The target is a tail assembly chaperone.

Target sequence: MAQKQFKTWDQYKAEAAHEPFELPVSEDETIVIEAPTGASLIQWARAYRSGDIEAMLVTLCGEHWQRIEELLAGAGHEAMQNLVTDMMIFFDLAEDVVLVGPGGGKVTEKDPRKIRIMLKQGYRPEGEASSRT

Starting nanobody, numbered sequentially along its chain: EVQLVESGGGLVQPGGSLRLSCAASGFTFFITGVGWFRQAPGQEREFVALIEIGSGDTDYEDSAKGRFTISRDNAKNTVYLQMNSLKPEDTGVYFCAAILLGPPGSKGPAYWGQGTQVTVSS

The predicted pose of the binder on its target:
């Protein structure tokens, strides 16, 4: 006689645990950002779809957004893009890029540095043709 | 969505030069890299050059080193491929591709342009 055993809520939470993202600001300050919750990820995905970068950062940074906003106010535009990119990769929130090898085989990768190496080895990204303007 | 439009292709004699452009429009914030690929008749698309948007680092296939230069103009959202000392072996349709960082379930984390023809013949 076999019984199906369901996970407890605590087991789900433990399996979803992720180390925090650390942003060293100075010798004396490091901002420690916990992994986004499920509810935060829904809001984040909505902001991504609408192209609202600030809303994405607000959602990812949580209680730390006000401090990070202060830092970004003094930084160039690319600092915001790089920070969002780094957090997405760190928290495993990025979709894999599908790469097609010379023989037609497919692999996936999300790390831009590894993708660069694979492109030089003869892989090409699988993607959609862009719309004409 | 992202749209990519290549331009600058043409017919040129061996030893000549061309500058290809890849203009990006739409939601370009999450583009992490832009590459150029060429497709000769009967061949698959082959890597030519790549620029990483965040770092500006560049990579080239072996035969392009010293002849081709990939660059970008952030103000115009445009990536260029300057091709010098062109050879008949460089003939093909040149495509730009943009690689995007997107959330799980995103469609097409890579986008392709329509291509521009480069013909090198005497």
């Amino acid at each position: 006689m076999a019984q199906k055993q369901f996970k407890t809520w605590d087991q789900y939470k433990a399996e979803a645990a992720h180390e925090p993202f650390e942003l060293p600001v100075s010798e004396d300050e490091t901002i420690v950002i916990e992994a986004p919750t499920g509810a935060s990820l829904i809001q984040w995905a909505r902001a991504y779809r609408s192209g609202d970068i600030e809303a994405m950062l607000v959602t990812l940074c949580g209680e730390h957004w006000q401090r990070i906003e202060e830092l970004l106010a003094g930084a160039g535009h690319e600092a915001m893009q790089n920070l969002v990119t780094d957090m997405m990769i760190f928290f495993d929130l990025a979709e894999d890029v599908v790469l097609v090898g010379p023989g037609g085989g497919k692999v996936t990768e999300k790390d831009p540095r590894k993708i660069r190496i694979m492109l030089k080895q003869g892989y090409r990204p699988e993607g959609e043709a862009s719309s004409r303007t | 969505e992202v749209q990519l439009v290549e331009s600058g292709g043409g017919l040129v004699q061996p030893g000549g030069s061309l500058r290809l452009s890849c203009a990006a429009s739409g939601f370009t914030f999450f583009i992490t890299g832009v590459g150029w690929f060429r497709q000769a008749p009967g061949q698959e698309r082959e890597f030519v050059a790549l620029i990483e948007i965040g770092s500006g680092d560049t990579d080239y296939e072996d035969s392009a080193k010293g002849r081709f230069t990939i660059s970008r103009d952030n103000a115009k959202n445009t990536v260029y491929l300057q091709m010098n000392s062109l050879k008949p072996e460089d003939t093909g349709v040149y495509f730009c591709a943009a690689i995007l960082l997107g959330p799980p379930g995103s469609k097409g984390p890579a986008y392709w342009g329509q291509g521009t023809q480069v013909t090198v013949s005497s």

All structures and binding outcomes described here are computed, and none has been measured.

Against the target, the design with F30M and E52R is predicted to perform worse than the starting nanobody, which remains the running best. Binder F30 rests against target Y48, I53 and M56, while binder E52 forms a salt bridge with target R116. The variant cannot be placed reliably. Setting arginine beside arginine plausibly turns attraction into repulsion, but losing the aromatic ring may also contribute.

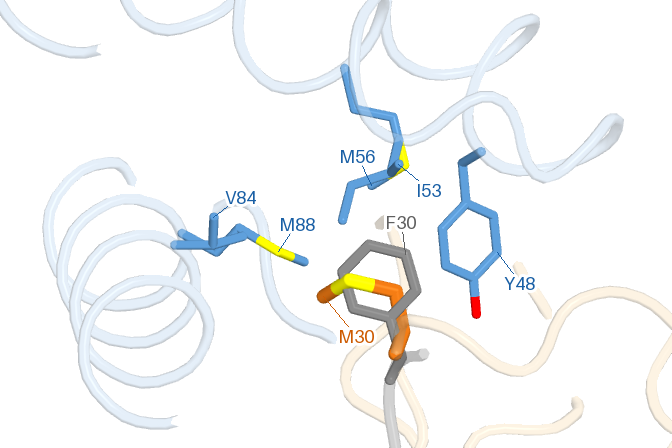
F30M is shown with the old side chain in gray, the new one in orange, and target residues including Y48, I53 and M56 in blue. Here and below, any dashes link polar atoms that lie close in one sampled model; the text goes by what most predictions agree on, which may be fewer bonds.

Were the binder to take on F27W and P103N, the predicted result would be a loss of binding. Binder F27 touches target G51, and P103 in CDR3 lies against target W44 and Y48. No dependable pose emerges for this design. Polar asparagine may suit those aromatic rings poorly, or tryptophan may be too bulky.

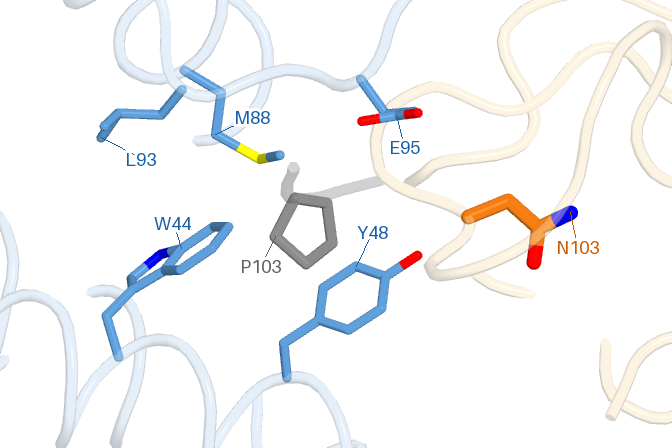
P103N is overlaid on the earlier pose, beside target W44 and Y48.

If the binder undergoes F29D, its complex with the target is expected to form less readily. In CDR1, F29 contacts target I53 and Q81 and hydrogen-bonds to the latter through its backbone. The variant's placement is uncertain, but a likely cost is stripping water from a charged carboxylate at a partly nonpolar site.

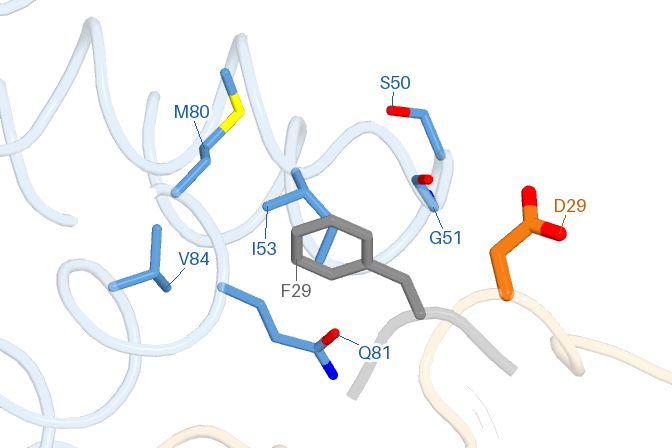
F29D is shown with target I53, M80 and Q81.

Should the binder carry G108K and Y111I, its predicted affinity will fall. Both original CDR3 residues only graze target E128, and the variant has no trustworthy pose, so the contacts do not explain the loss. The starting design is still the running best.

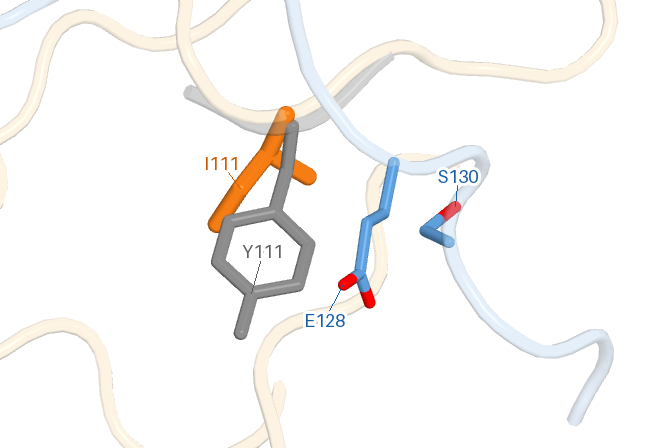
Y111I is overlaid on the earlier pose, near target E128 and S130.

The form with L101I and G108N is predicted to perform far better than the running best. Binder I101 keeps leucine's packing against target T85, M88 and A94 and also reaches I89, although the backbone hydrogen bond to target Y48 is absent here. Where glycine merely skirted target E128, binder N108 touches target V98 and hydrogen-bonds to the backbones of V98 and E126. Elsewhere, binder T32 meets target P112, while some backbone pairing with target E128 and S130 disappears. Better nonpolar fit, new polar anchoring or both could account for the gain. Both substitutions are carried forward.

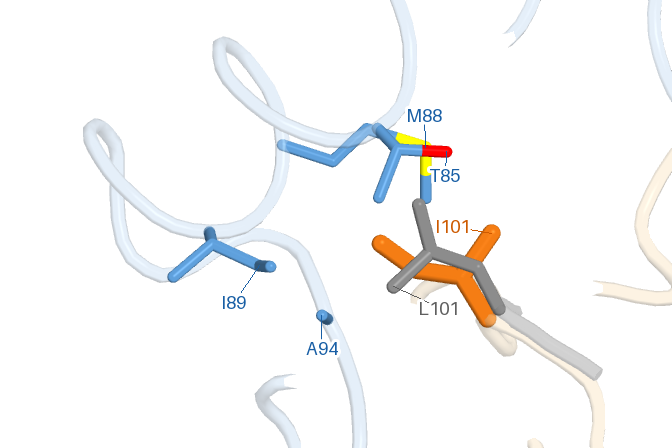
L101I is shown with target T85, M88, I89 and A94.

Were the binder to adopt S55Y and P109L, the result would be an improvement in modelled binding. In CDR2, S55 has no lasting partner, whereas tyrosine reaches target N82 and D86 on a helix and hydrogen-bonds to D86. Binder L109 covers target E95 and V97, as proline did. Binder F27 also gains contact with target Y48, and binder F29 with target H77. The larger side chains may bury more surface, though their contributions cannot be separated. This design becomes the running best.

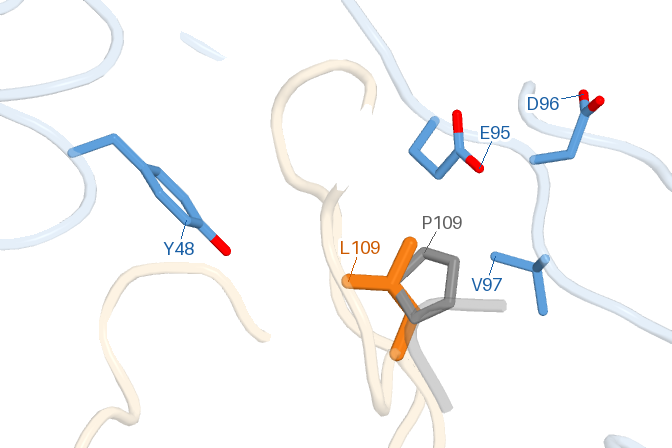
P109L is shown with target E95, D96 and V97.

If the binder undergoes Y55R, the complex is predicted to form about as readily. Arginine gives up tyrosine's packing and its hydrogen bond to target D86, and only brushes target N82. Those tyrosine contacts therefore appear dispensable, at least with arginine in their place. The running best keeps Y55.

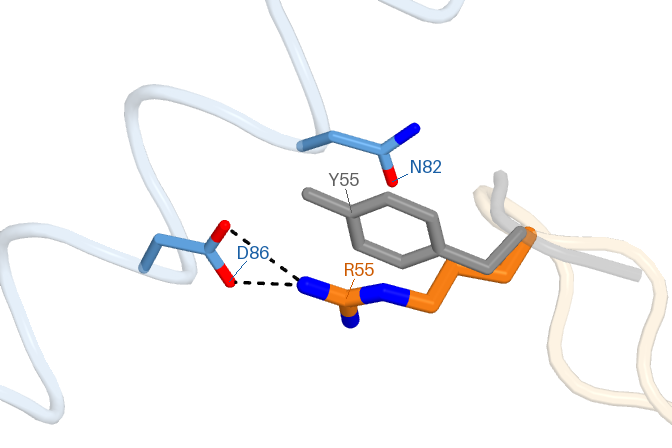
Y55R is shown with target N82 and D86.

Should the binder carry I99V and Y111K, its computed affinity will hold steady. Although smaller than isoleucine, valine still meets target V97, I115 and P125. Lysine turns a glancing contact with target E128 into a salt bridge, which may be worth little if water competes for both charges. Neither substitution is kept.

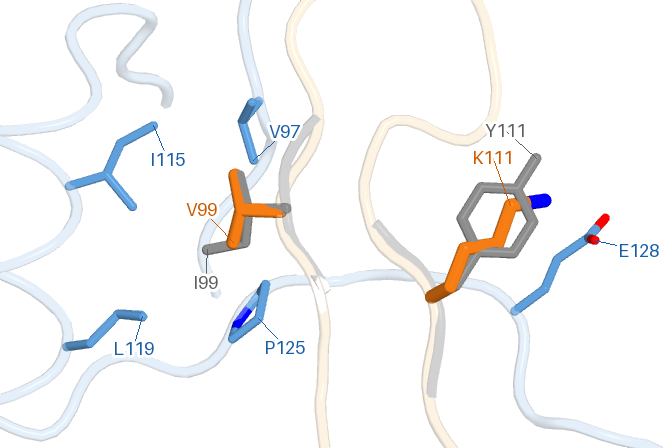
I99V and Y111K are shown with target V97, I115, P125 and E128.

Against the target, the G33I form is predicted to perform better than the running best. Glycine at this CDR1 position makes no consistent contact, but isoleucine nestles against target P112, I115 and R116. The branched hydrocarbon probably fills unused space along this helix, where even arginine offers a nonpolar stalk. The backbone of binder G54 also gains a hydrogen bond to target N82. G33I joins the running best.

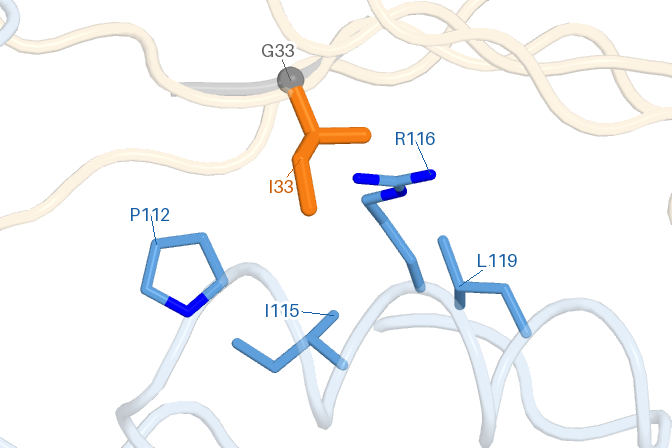
G33I is shown with target P112, I115 and R116.

Were the binder to take on P103L, the expected result would be a large loss of binding. Proline lies against both target W44 and Y48, while leucine retains only Y48, and nearby binder S106 loses touch with target E95. Proline's compact ring fits well against aromatic faces and restricts the backbone, and leucine may fail in either role.

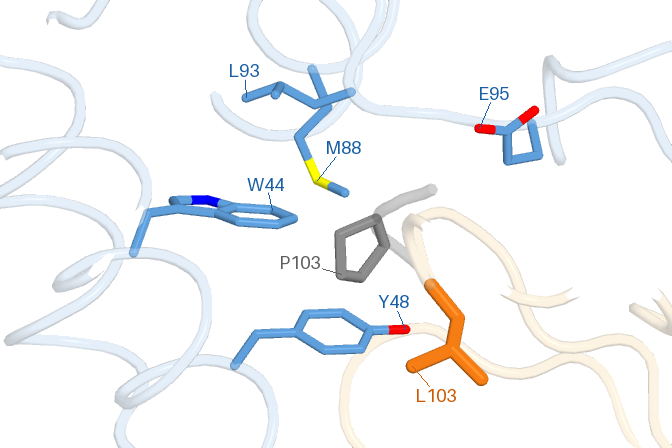
P103L is shown with target W44, Y48 and E95.

If the binder undergoes Y111D, the modelled complex will form less readily. Tyrosine lightly touches target G127, E128 and S130, whereas aspartate finds no stable partner. Binder I99 also parts from target P125, and binder P104 from target L93. Repulsion from target E128 may disturb the loop, which would fit the earlier tolerance of lysine here.

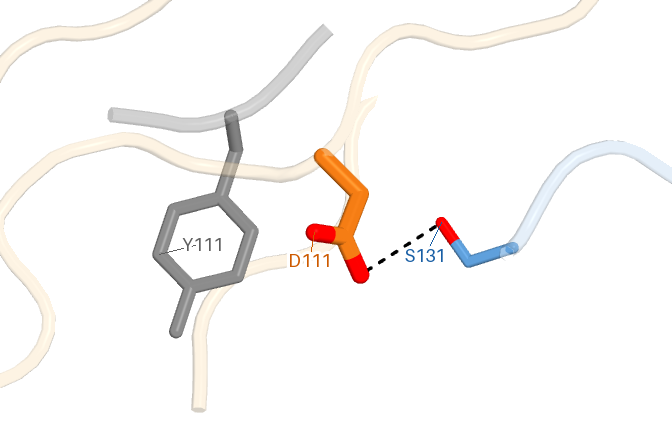
Y111D is shown near target S131, with the old binder overlaid on the new pose.

Should the binder carry P103I, its predicted affinity will fall sharply. Isoleucine preserves contact with both target W44 and Y48, yet binder F29, in another loop, loses its hold on target I53 and M80 and its hydrogen bond to Q81. Touching the aromatic pair thus seems insufficient, and proline probably supplies a shape that helps seat the wider interface.

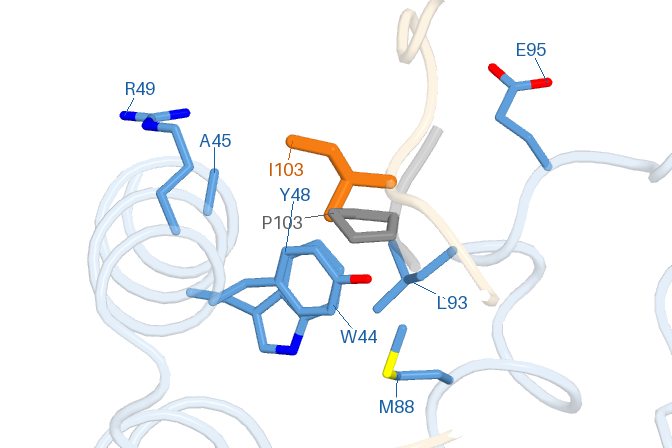
P103I is shown with target W44, Y48 and M88.

The form with L50F and P103M is computed to perform far worse than the running best. In CDR2, F50 meets target R116 and L119 just as leucine does, although binder D59 loses its salt bridge to R116. Binder M103 keeps target Y48 but loses W44. The single substitutions at binder position 103 make proline's removal the likelier cause, without clearing L50F.

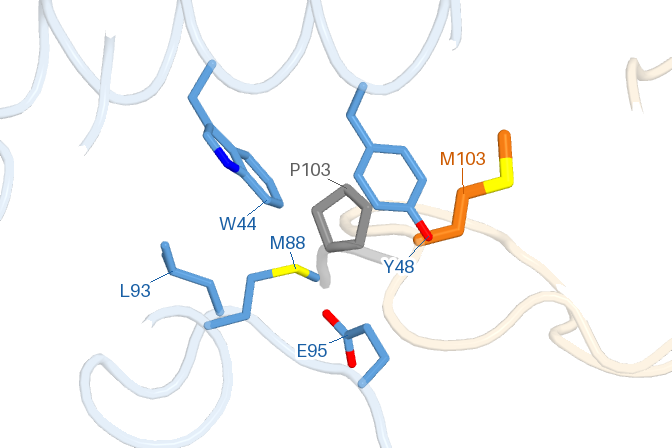
P103M is shown with target W44, Y48 and L93.

Were the binder to adopt F29S and I101L, there would be essentially no change in predicted binding. Serine exchanges phenylalanine's contacts with target I53, H77, M80 and Q81 for contact with target G51 and a hydrogen bond to its backbone. Leucine retains target T85 and M88 but no longer reaches I89 or A94. Unless the substitutions offset each other, neither original side chain is essential. This hints that charge drives the F29D loss and that G108N matters in the earlier paired gain. The running best is unchanged.

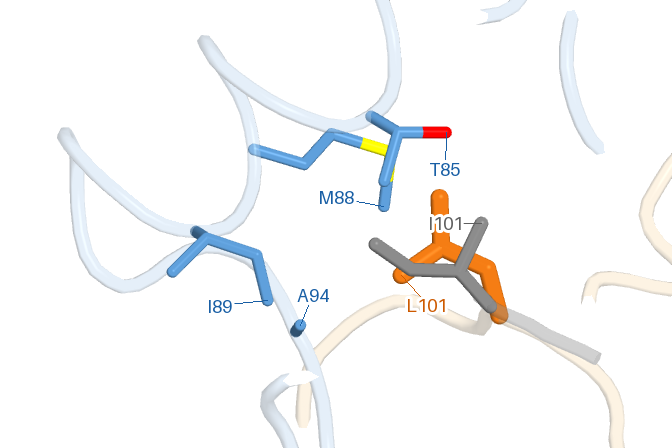
I101L is shown with target T85, M88, I89 and A94.

If the binder undergoes F30Y and L50E, the complex is expected to form about as readily. Tyrosine maintains the ring's contacts with target Y48 and M56. Glutamate still lies along target R116 and L119 and adds a salt bridge to R116, but binder D59 loses its own bridge to that arginine. One acid may simply replace another as partner. Neither substitution is carried forward.

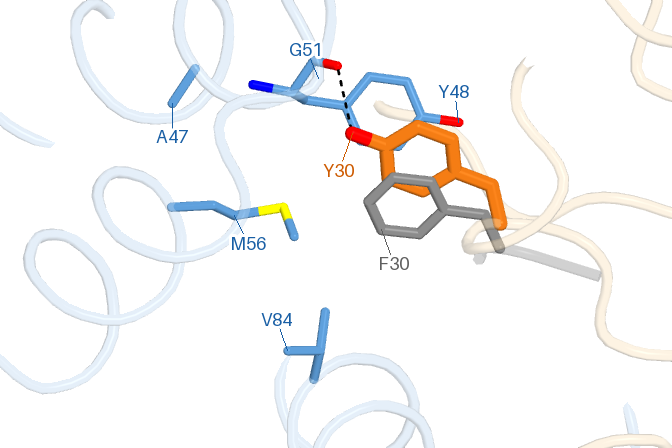
F30Y is shown with target Y48 and M56.

Should the binder carry Y55P and D57L, its modelled affinity will drop. Proline loses tyrosine's contacts with target N82 and D86, and leucine reduces a salt bridge with target R116 to a faint touch. Since Y55R is tolerated, the lost charge or proline's constraint on CDR2 seems a likelier cause than the missing tyrosine.

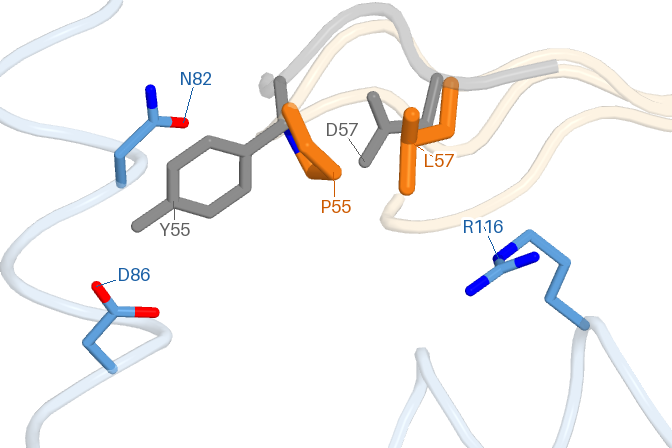
Y55P and D57L are shown with target N82, D86 and R116.

Against the target, the form with F27M and T28N is predicted to perform on a par with the running best. Methionine leans on target Y48 where phenylalanine met G51, and asparagine, like threonine, scarcely reaches target Q81. This edge of CDR1 appears permissive, and neither substitution is kept.

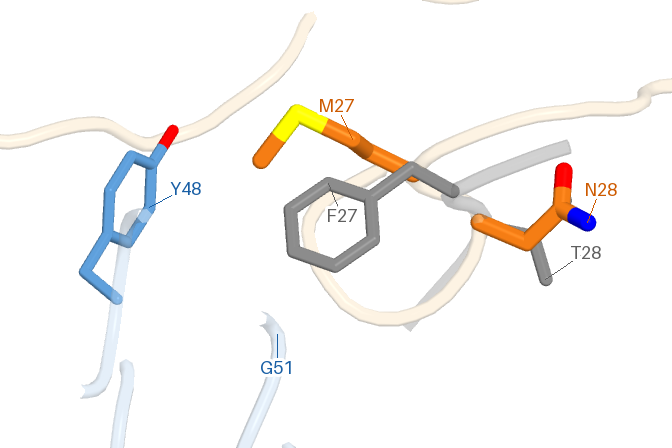
F27M and T28N are shown with target Y48 and G51.

The best design overall carries G33I, S55Y, L101I, G108N and P109L, and is predicted to bind far better than the starting nanobody.

Its sequence is: EVQLVESGGGLVQPGGSLRLSCAASGFTFFITIVGWFRQAPGQEREFVALIEIGYGDTDYEDSAKGRFTISRDNAKNTVYLQMNSLKPEDTGVYFCAAILIGPPGSKNLAYWGQGTQVTVSS

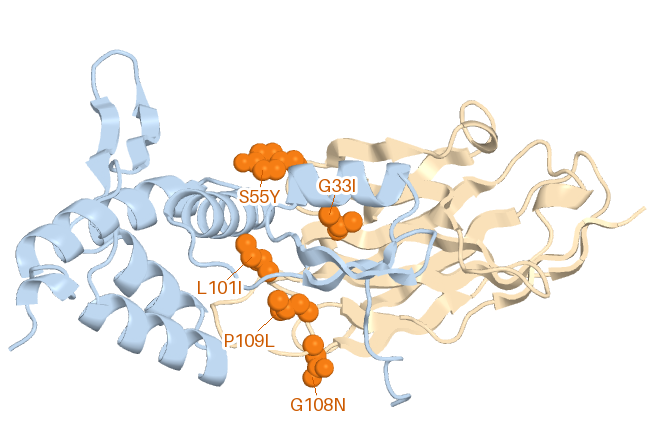
The whole final complex is shown with the target in pale blue, the binder in pale orange, and side chains that differ from the start as orange spheres.

For this target, the predictions most clearly favor proline at binder position 103, against target W44 and Y48. They also favor a nonpolar side chain such as isoleucine at binder position 33, facing target P112, I115 and R116. In CDR3, aliphatic residues at 99, 101 and 109 suit the surface around target M88, V97 and I115. Binder N108 and Y55 offer hydrogen bonds, though each, like I101 and L109, improves the prediction only as tested in a pair.

The best modelled interface also keeps an aromatic ring at binder position 30 against target Y48 and M56, and acids at binder positions 52, 57 and 59 around target R116. Framework F37, E44, F47 and W112 engage the target between L119 and S130, but their requirements are untested. Binder positions 27, 28 and 50 appear to allow some variety. The predictions argue against replacing binder P103, even with a hydrophobic residue, and against aspartate at binder positions 29 or 111. More tentatively, they disfavor removing or reversing the negative charges that face target R116.